# Substitutions in a nanobody directed at a YARHG domain-containing protein

The site on this YARHG domain-containing protein from Candidatus Accumulibacter mixes aromatic and aliphatic side chains with charged ones, and much of it lies in loops. A binder must fit this uneven surface without stripping water from polar groups that it cannot pair. All structures and binding effects described here are model predictions, not experimental findings.

Target sequence: MPRPSFFFLASSALIPCVAAPAAPPAGSFGFDWLRPSSARCSVISETALKDFRSCEYHADGTFGLRDPAFACRRNEKSEYLVYESKAACVRNLETMKANAP

Starting nanobody: QVQLQESGGGLVQAGGSLRLSCAASGRIDDNYLIGWFRQAPGKEREFVAAIVLVNGATKYVDSVKGRFTISRDNSKNTVYLEMNSLKPEDTAVYYCGARKFTFSIPVTDKNFYYWGQGTQVTVSS

A model of the two together, with the target as the first chain:
């Protein structure tokens, strides 16, 4: 008699009640919006994440750059806007450059 | 140290336009955020608009979007607030403020270090 083994490993739903300021995951896309002359979208590495002093999430974007982003401070002259996708990163970089004096 | 001087306020009828100027002098560089705030009698000073000098990025309070434009003239080290379609509710003393833009911090009057004297804008109905 074969016993049907159905281990339904119900994935425990993670409790989403934590509102801590999260850093973006490695592999996100970002540019340094405080250095517009050299700004370009690049993949944010684990090493880059460790160099950020802080990150703050902006669900509605920041300063007219409308896609959701993390603003990640490196130092007093460097801050990255970090996006979930390359498309969002490029779109917002192009908007910043079009608005630049 | 940074010194700010507003100008361009005055009396205008509803629907009219004014252009405010904030002339900055002293040790101001591209690391600065310049903002306009306003204060009506009996009310707290409220944010109107700001510009990040290094990249030209702007922020506006919702009630002025589409009507007000903040801009910079690099040759004169001056920031402008162009106010169109003015309403009586826009009546206030308008202040320009300055701070270094080195932190990811909300734009509030509590975080600005340098202030001008203010210029009165009165919009008659």
């Amino acid at each position: 008699m074969p016993r049907p083994s159905f281990f339904f490993l119900a994935s425990s739903a993670l409790i989403p009640c934590v509102a801590a300021p999260a850093a973006p995951p490695a592999g996100s896309f970002g540019f340094d919006w405080l250095r517009p002359s050299s700004a370009r979208c690049s993949v944010i590495s684990e090493t880059a994440l460790k160099d950020f002093r802080s990150c703050e999430y902006h669900a509605d974007g920041t300063f007219g750059l409308r896609d959701p982003a993390f603003a990640c401070r490196r130092n007093e002259k460097s801050e990255y806007l970090v996006y979930e996708s390359k498309a969002a990163c490029v779109r917002n970089l192009e908007t910043m450059k079009a608005n630049a004096p | 140290q940074v010194q700010l001087q507003e100008s361009g306020g005055g009396l205008v009828q509803a629907g009219g336009s004014l252009r405010l100027s904030c002339a900055a002098s002293g040790r101001i560089d591209d690391n600065y955020l310049i903002g306009w705030f306003r204060q009506a009698p009996g009310k707290e000073r409220e944010f109107v608009a700001a510009i990040v000098l290094v990249n030209g990025a702007t922020k506006y309070v919702d009630s002025v979007k589409g009507r007000f434009t903040i801009s910079r003239d690099n040759s004169k080290n001056t920031v402008y607030l162009e106010m169109n379609s003015l309403k009586p509710e826009d009546t206030a003393v308008y202040y320009c403020g300055a701070r270094k833009f080195t932190f990811s911090i909300p734009v509030t009057d509590k975080n600005f270090y340098y202030w001008g004297q203010g210029t009165q804008v009165t919009v008659s109905s």

Numbering is sequential along each chain and follows no antibody scheme. Residues belong to the binder unless labelled as the target's. Each variant is built on and compared with the baseline, the best design so far.

## V52->A + S104->Y

V52 lies in CDR2 and S104 in CDR3. Their contacts are unknown because the starting design cannot be placed reliably on the target. With V52->A + S104->Y on the binder, predicted binding is down against the baseline. The variant also lacks a dependable pose, so contacts offer no explanation.

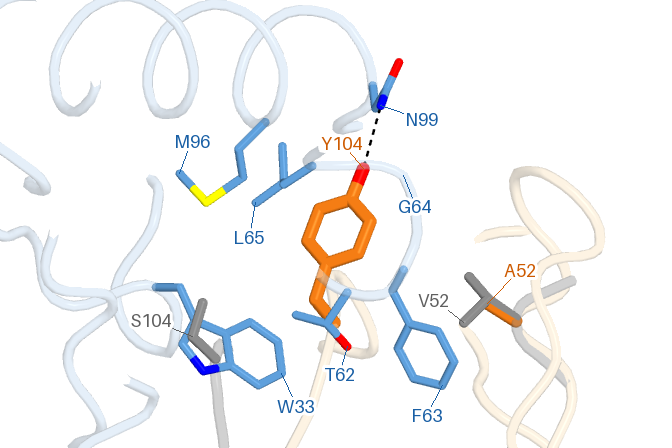
V52->A + S104->Y near target W33, F63 and M96, with the old binder laid onto the new pose (old side chains gray, new orange, target blue). Dashes in these pictures mark polar contacts in a single prediction; the text counts only contacts that most of the models share.

## V52->L

This substitution lengthens V52, which has no assigned partners, by one carbon. The predicted outcome is a loss of binding. Placement remains uncertain, leaving the cause open.

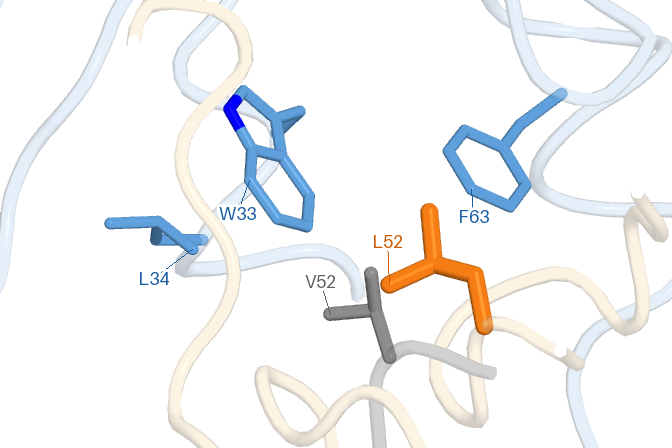
V52->L beside target W33, L34 and F63.

## F103->P

F103 in CDR3 likewise has no established contacts. Should the binder carry proline here, its affinity is expected to fall. No clear pose emerges, although losing the aromatic ring or constraining the backbone could be responsible.

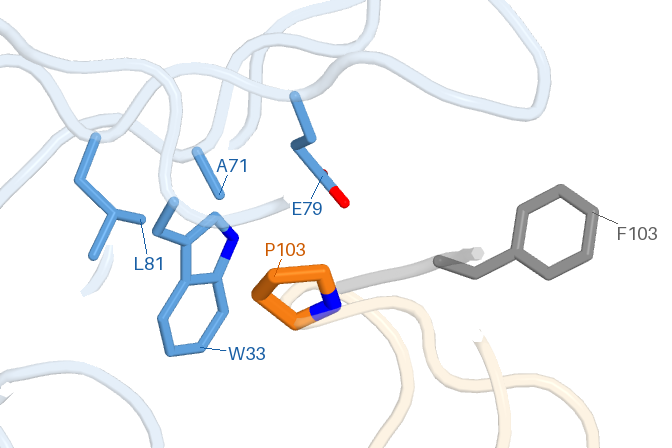
F103->P near target W33, A71 and L81, with the old binder laid onto the new pose.

## A57->L

A57 is a small CDR2 residue whose partners are undefined. The prediction makes A57->L a winner for binding, and it becomes the baseline. The binder now has a well-defined pose, with L57 against target W33, F63, L65, M96 and N99. Leucine probably fills a largely nonpolar patch that a methyl group cannot span.

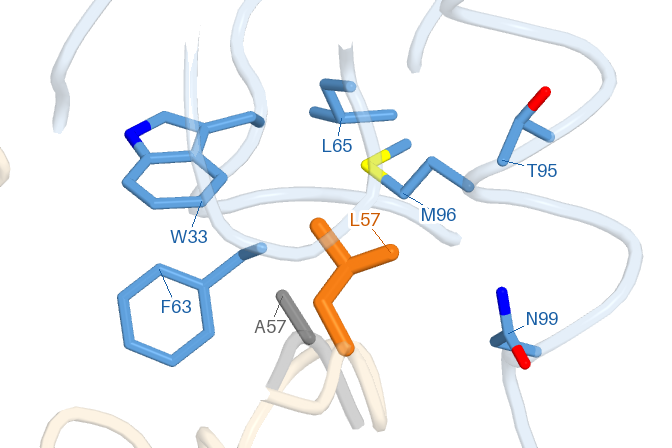
A57->L among target W33, F63, L65, M96 and N99.

## N55->Y + F103->L + S104->D

N55 in CDR2 hydrogen-bonds to the backbone of target W33 and rests on target P36 and M96. F103 contacts target W33, H58, T62, A71 and L81, while S104 grazes target E56 and H58. Carrying these substitutions, the modelled complex appears less stable than the baseline. The pose becomes uncertain, possibly because the N55 hydrogen bond is removed or aspartate is repelled by target E56.

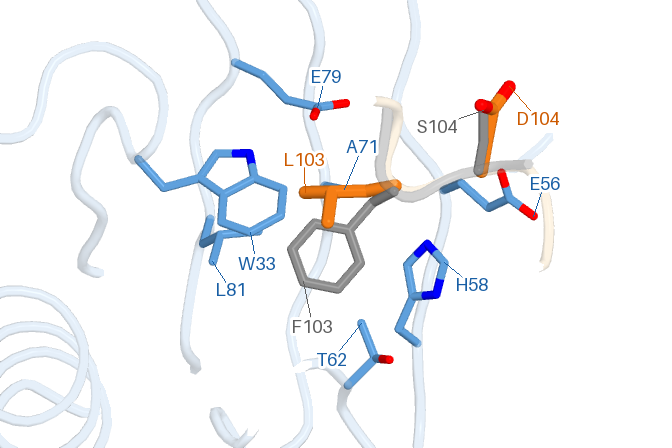
F103->L + S104->D near target W33, E56 and H58, with the variant laid onto the earlier pose.

## F103->L

The F103 ring spans target W33, H58, T62, A71 and L81. With F103->L alone on the binder, predicted binding is up sharply, and the substitution is carried forward. L103 keeps only target W33, H58 and T62, and T102 loses a hydrogen bond to target E79. These losses do not explain the gain, though leucine may simply fit with less strain.

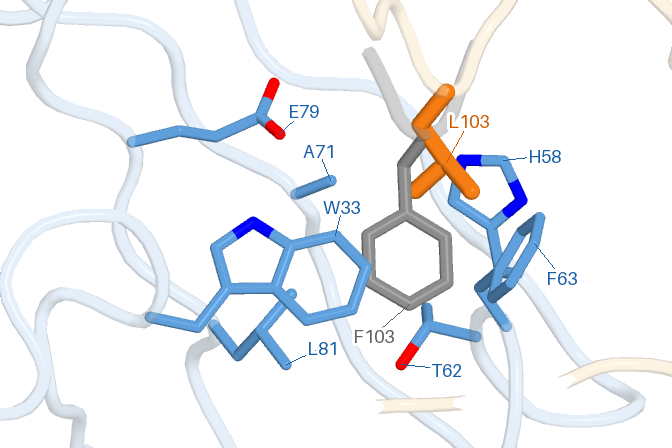
F103->L beside target W33, H58, T62, A71 and L81.

## L33->I + V54->F + L103->P

L33 in CDR1 contacts target F63, V54 in CDR2 contacts target L34, and L103 meets target W33, H58 and T62. The computed outcome is a large loss of binding. No reliable pose survives. Proline was also unfavorable at 103 in the starting design, but crowding by F54 or altered branching at 33 may contribute.

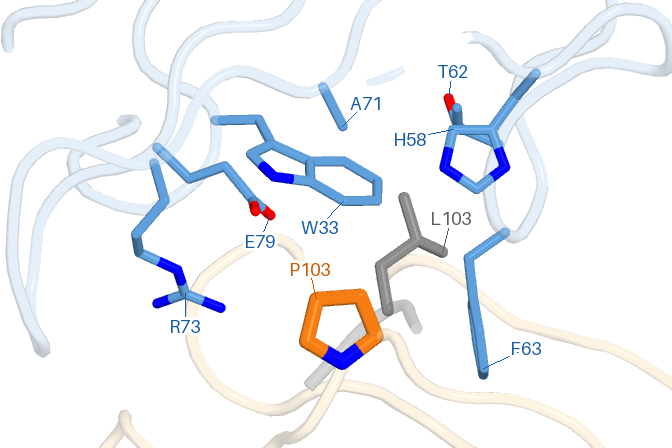
L103->P near target W33, H58 and T62, with the variant laid onto the earlier pose.

## G56->S + L57->F + F101->D

G56 in CDR2 brushes target N99, L57 lies against target W33, L65 and M96, and F101 in CDR3 covers target W33, L34 and F63. Should the binder carry all three substitutions, its predicted affinity falls steeply. Its placement is no longer clear. A charge facing nonpolar groups and an oversized ring at 57 are both plausible causes.

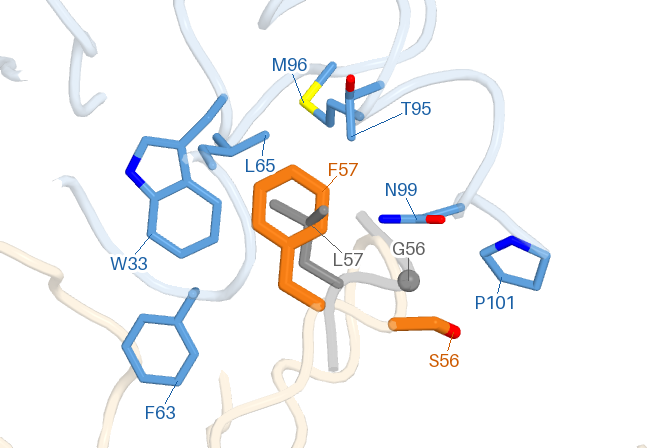
G56->S + L57->F near target W33, L65, M96 and N99.

## A50->Y

A50 in CDR2 only just reaches target F63. The prediction makes A50->Y a loser for binding by a wide margin. The binder adopts a different pose, with Y50 against target P101, which suggests that the original arrangement has no room for tyrosine.

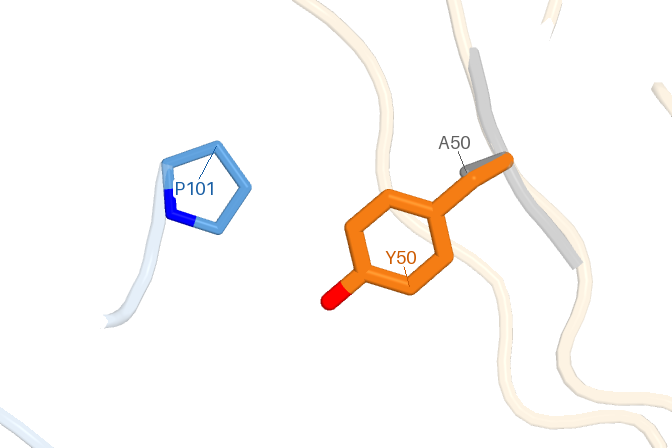
A50->Y beside target P101, with the old binder laid onto the new pose.

## L33->S + K59->R + F101->L

L33 and the CDR2 residue K59 both lean on target F63, while F101 covers target W33, L34 and F63. Carrying these substitutions, the modelled complex appears far less stable than the baseline. R59 retains target F63, but S33 has no steady partner, L101 merely skims target R73, and L103 leaves target H58. Lost nonpolar packing probably outweighs new contacts from N31 to target K77 and from L57 to target F63.

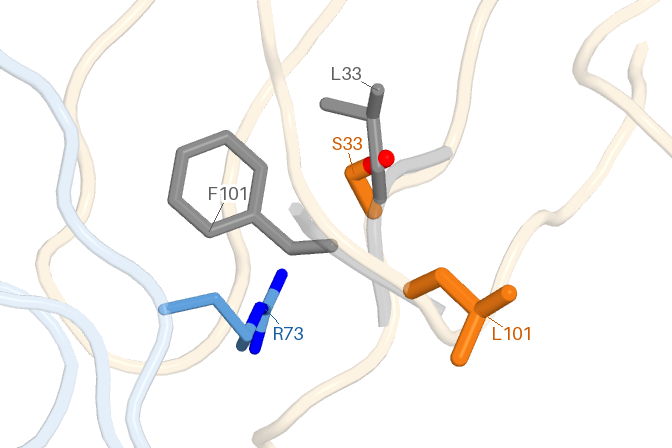
L33->S + F101->L with target R73, the old binder laid onto the new pose.

## F101->Y

This substitution adds a hydroxyl to the ring covering target W33, L34 and F63. With F101->Y on the binder, predicted binding is down. Y101 keeps target W33 and L34 but loses target F63, although L57 gains target N99. The hydroxyl's need for a polar partner may shift the ring.

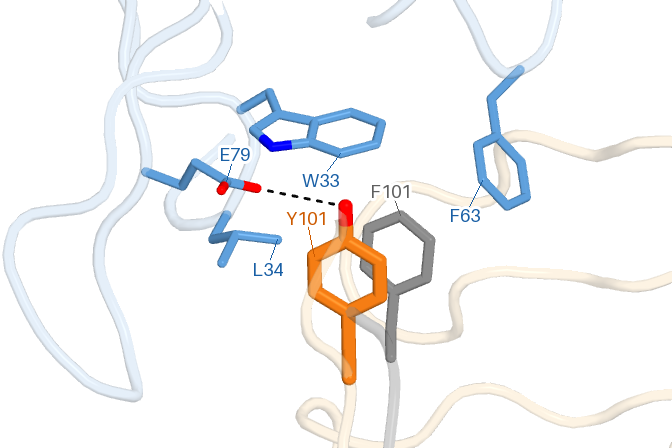
F101->Y beside target W33, L34, F63 and E79.

## N31->L + T58->I + S104->F

N31 in CDR1 has no consistent contact, T58 in CDR2 brushes target F63 and G64, and S104 grazes target E56. The predicted outcome is no real change in binding, so the baseline stays. L31 now meets target K77, F104 meets target E56, and I58 remains peripheral. Nonpolar contact with these charged residues may be worth little.

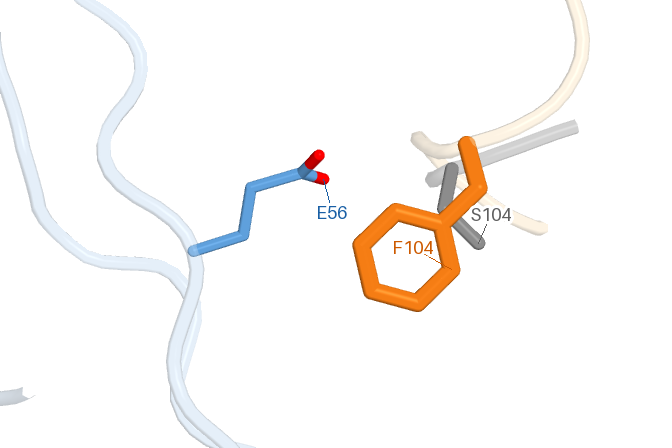
S104->F beside target E56.

## L33->V + K59->V + F101->V

All three original residues contact target F63, and F101 also reaches target W33 and L34. Should the binder carry three valines here, its affinity is expected to fall. V33 and V59 retain target F63, but V101 holds only target L34. V52 picks up target W33 and L57 target N99, apparently too little to offset the shorter side chains.

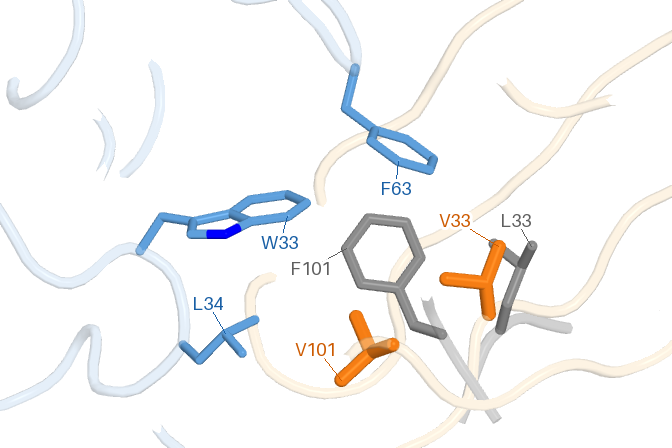
L33->V + F101->V near target W33, L34 and F63.

## T58->R + F101->S

T58 lightly touches target F63 and G64, and F101 covers target W33, L34 and F63. The prediction makes this pair a winner for binding, and both enter the baseline. R58 adds a glancing contact with target N99, while S101 keeps only target L34. A50, V52 and L57 gain packing with target F63, W33 and N99 respectively, as L33 leaves target F63. Closer seating of CDR2 may compensate for the missing ring, but neither substitution can be credited alone.

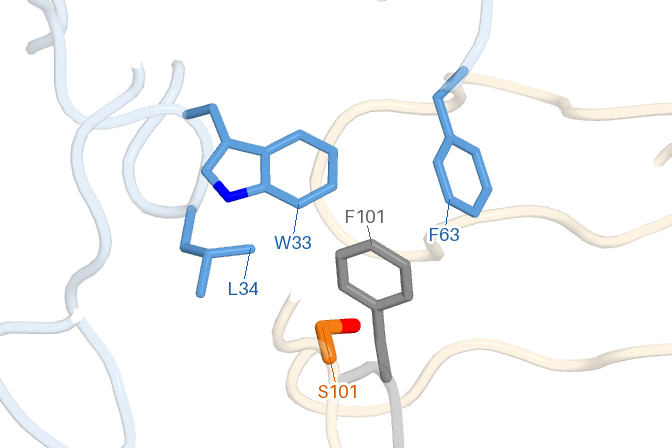
F101->S beside target W33, L34 and F63.

## V52->T + R58->S + S104->G

In this baseline, V52 contacts target W33 and F63, R58 skims target F63, G64 and N99, and S104 hydrogen-bonds to target E79. With these substitutions on the binder, predicted binding is far down. G104 loses the hydrogen bond, S58 loses target N99, and L103 loses target A71. T52 keeps its neighbors, but a hydroxyl against two aromatic rings may be costly, as may glycine's flexibility.

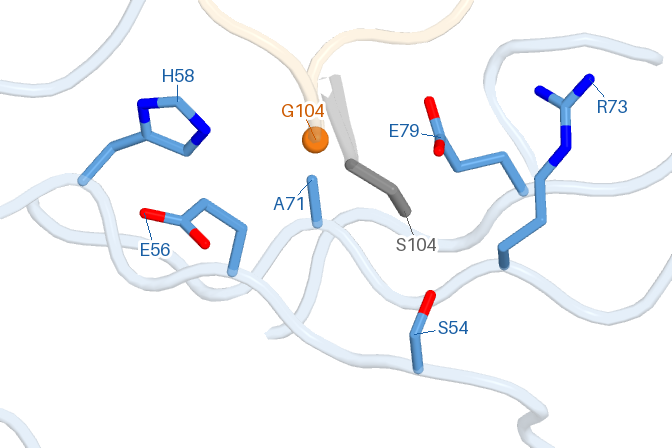
S104->G near target E56, H58, A71 and E79.

## N31->L + V52->I + S101->F

N31 grazes target E76 and K77, V52 contacts target W33 and F63, and S101 meets target L34. Carrying these substitutions, the modelled complex appears more stable, and all three are kept. L31 rests on target K77, I52 holds both aromatic partners, and F101 regains target W33 and F63. L33 returns to target F63 as A50 and L103 ease off it, and T102 loses a hydrogen bond to target E79. Fuller burial of the target's rings is a likely reason, though individual contributions are unresolved.

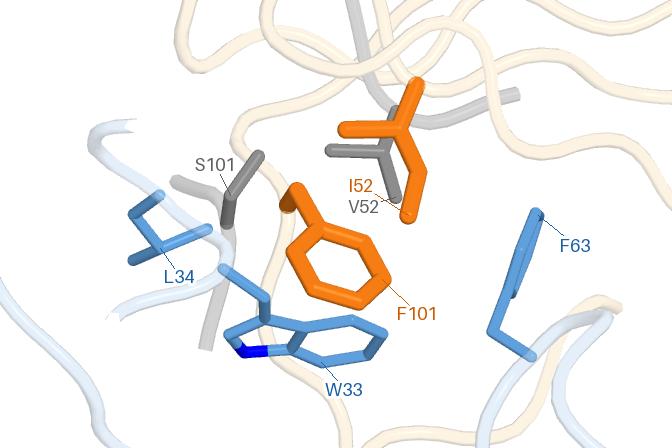
V52->I + S101->F beside target W33, L34 and F63.

## R58->S + F101->Y

R58 brushes target F63, G64 and N99, and F101 again covers target W33, L34 and F63. The predicted outcome is a loss of binding. Y101 forms a hydrogen bond to target E79 but gives up target F63, and S58 no longer reaches target N99. Together with the earlier tyrosine variant, this suggests that the hydroxyl does not repay the disturbed packing.

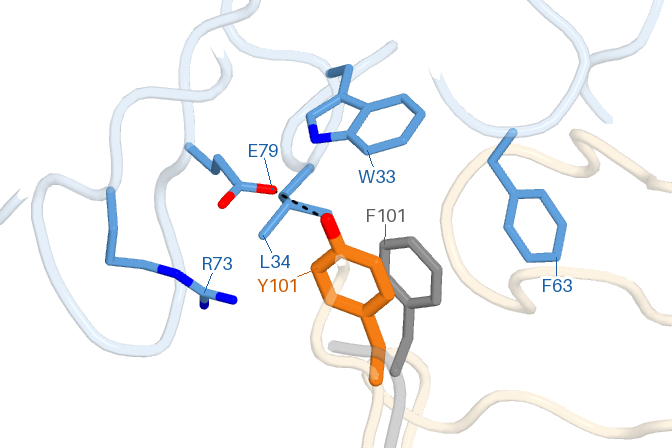
F101->Y near target W33, L34, F63 and E79.

## L33->F + R58->L + L103->I

L33 contacts target F63, R58 skims target F63, G64 and N99, and L103 meets target W33, H58 and T62. Should the binder carry these substitutions, its computed affinity falls. F33 retains its partner and I103 adds target A71, while L58 loses target N99 and V107 in CDR3 loses target F63. The larger F33 might displace V107, but the contacts do not single out a cause.

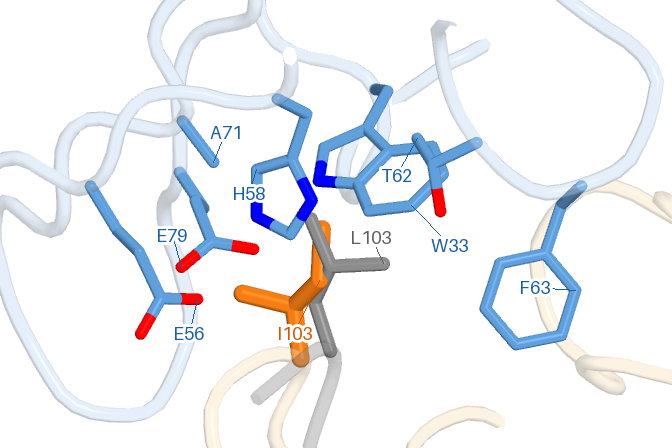
L103->I among target W33, H58, T62 and A71.

## K59->I

K59 lies against target F63. The prediction makes K59->I a heavy loser for binding. The pose becomes unreliable. Lysine's flexible chain may follow the ring in a way that isoleucine cannot, although the smaller valine kept this contact in an earlier combination.

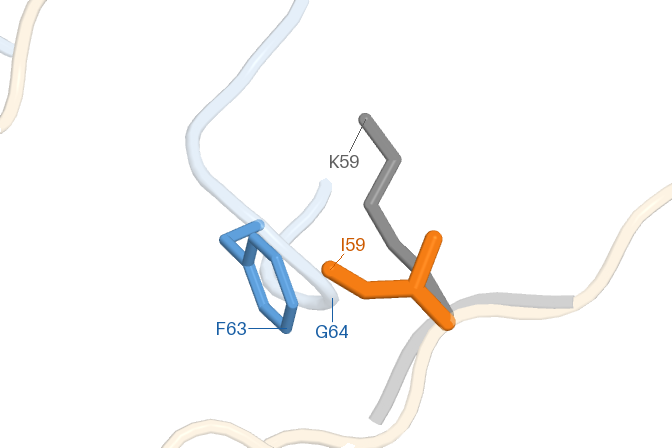
K59->I near target F63 and G64, with the variant laid onto the earlier pose.

## The resulting design and the site's preferences

The best design carries N31->L + V52->I + A57->L + T58->R + F103->L, with F101 restored. It has a confidently modelled interface and is predicted to bind far better than the starting nanobody.

Final sequence: QVQLQESGGGLVQAGGSLRLSCAASGRIDDLYLIGWFRQAPGKEREFVAAIILVNGLRKYVDSVKGRFTISRDNSKNTVYLEMNSLKPEDTAVYYCGARKFTLSIPVTDKNFYYWGQGTQVTVSS

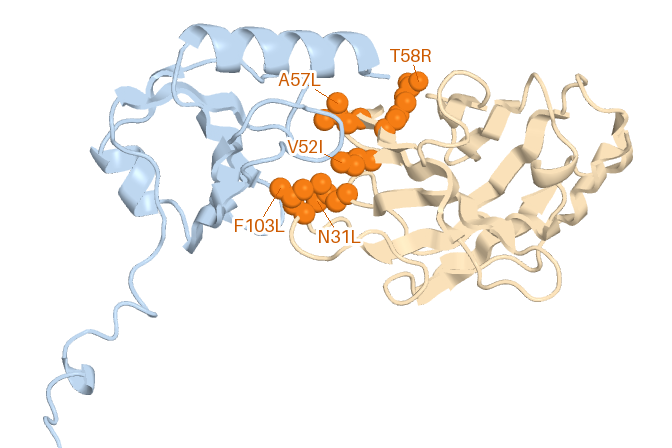
The final complex, with the target pale blue, the binder pale orange and side chains that differ from the start as orange spheres.

The predictions favor a binder that surrounds target W33 and F63 with nonpolar side chains of suitable shape. The clearest evidence, from single substitutions, supports leucine at 57, facing target W33, L65, M96 and N99, and leucine at 103, facing target W33, H58 and T62. I52 and F101 contact both target rings, while L33, K59 and V107 flank target F63. V54 covers target L34 and P36, and N55 supplies a hydrogen bond to the backbone of target W33. L31, I52 and R58 are supported only in combinations, and serine is workable at 101 alongside R58.

The predictions disfavor tyrosine at 50 or 101, isoleucine at 59 and proline at 103. Combined substitutions also caution against aspartate at 101 or 104 and phenylalanine at 54 or 57. Overall, they favor a close nonpolar fit around the two target rings over added bulk or extra contacts at the charged rim.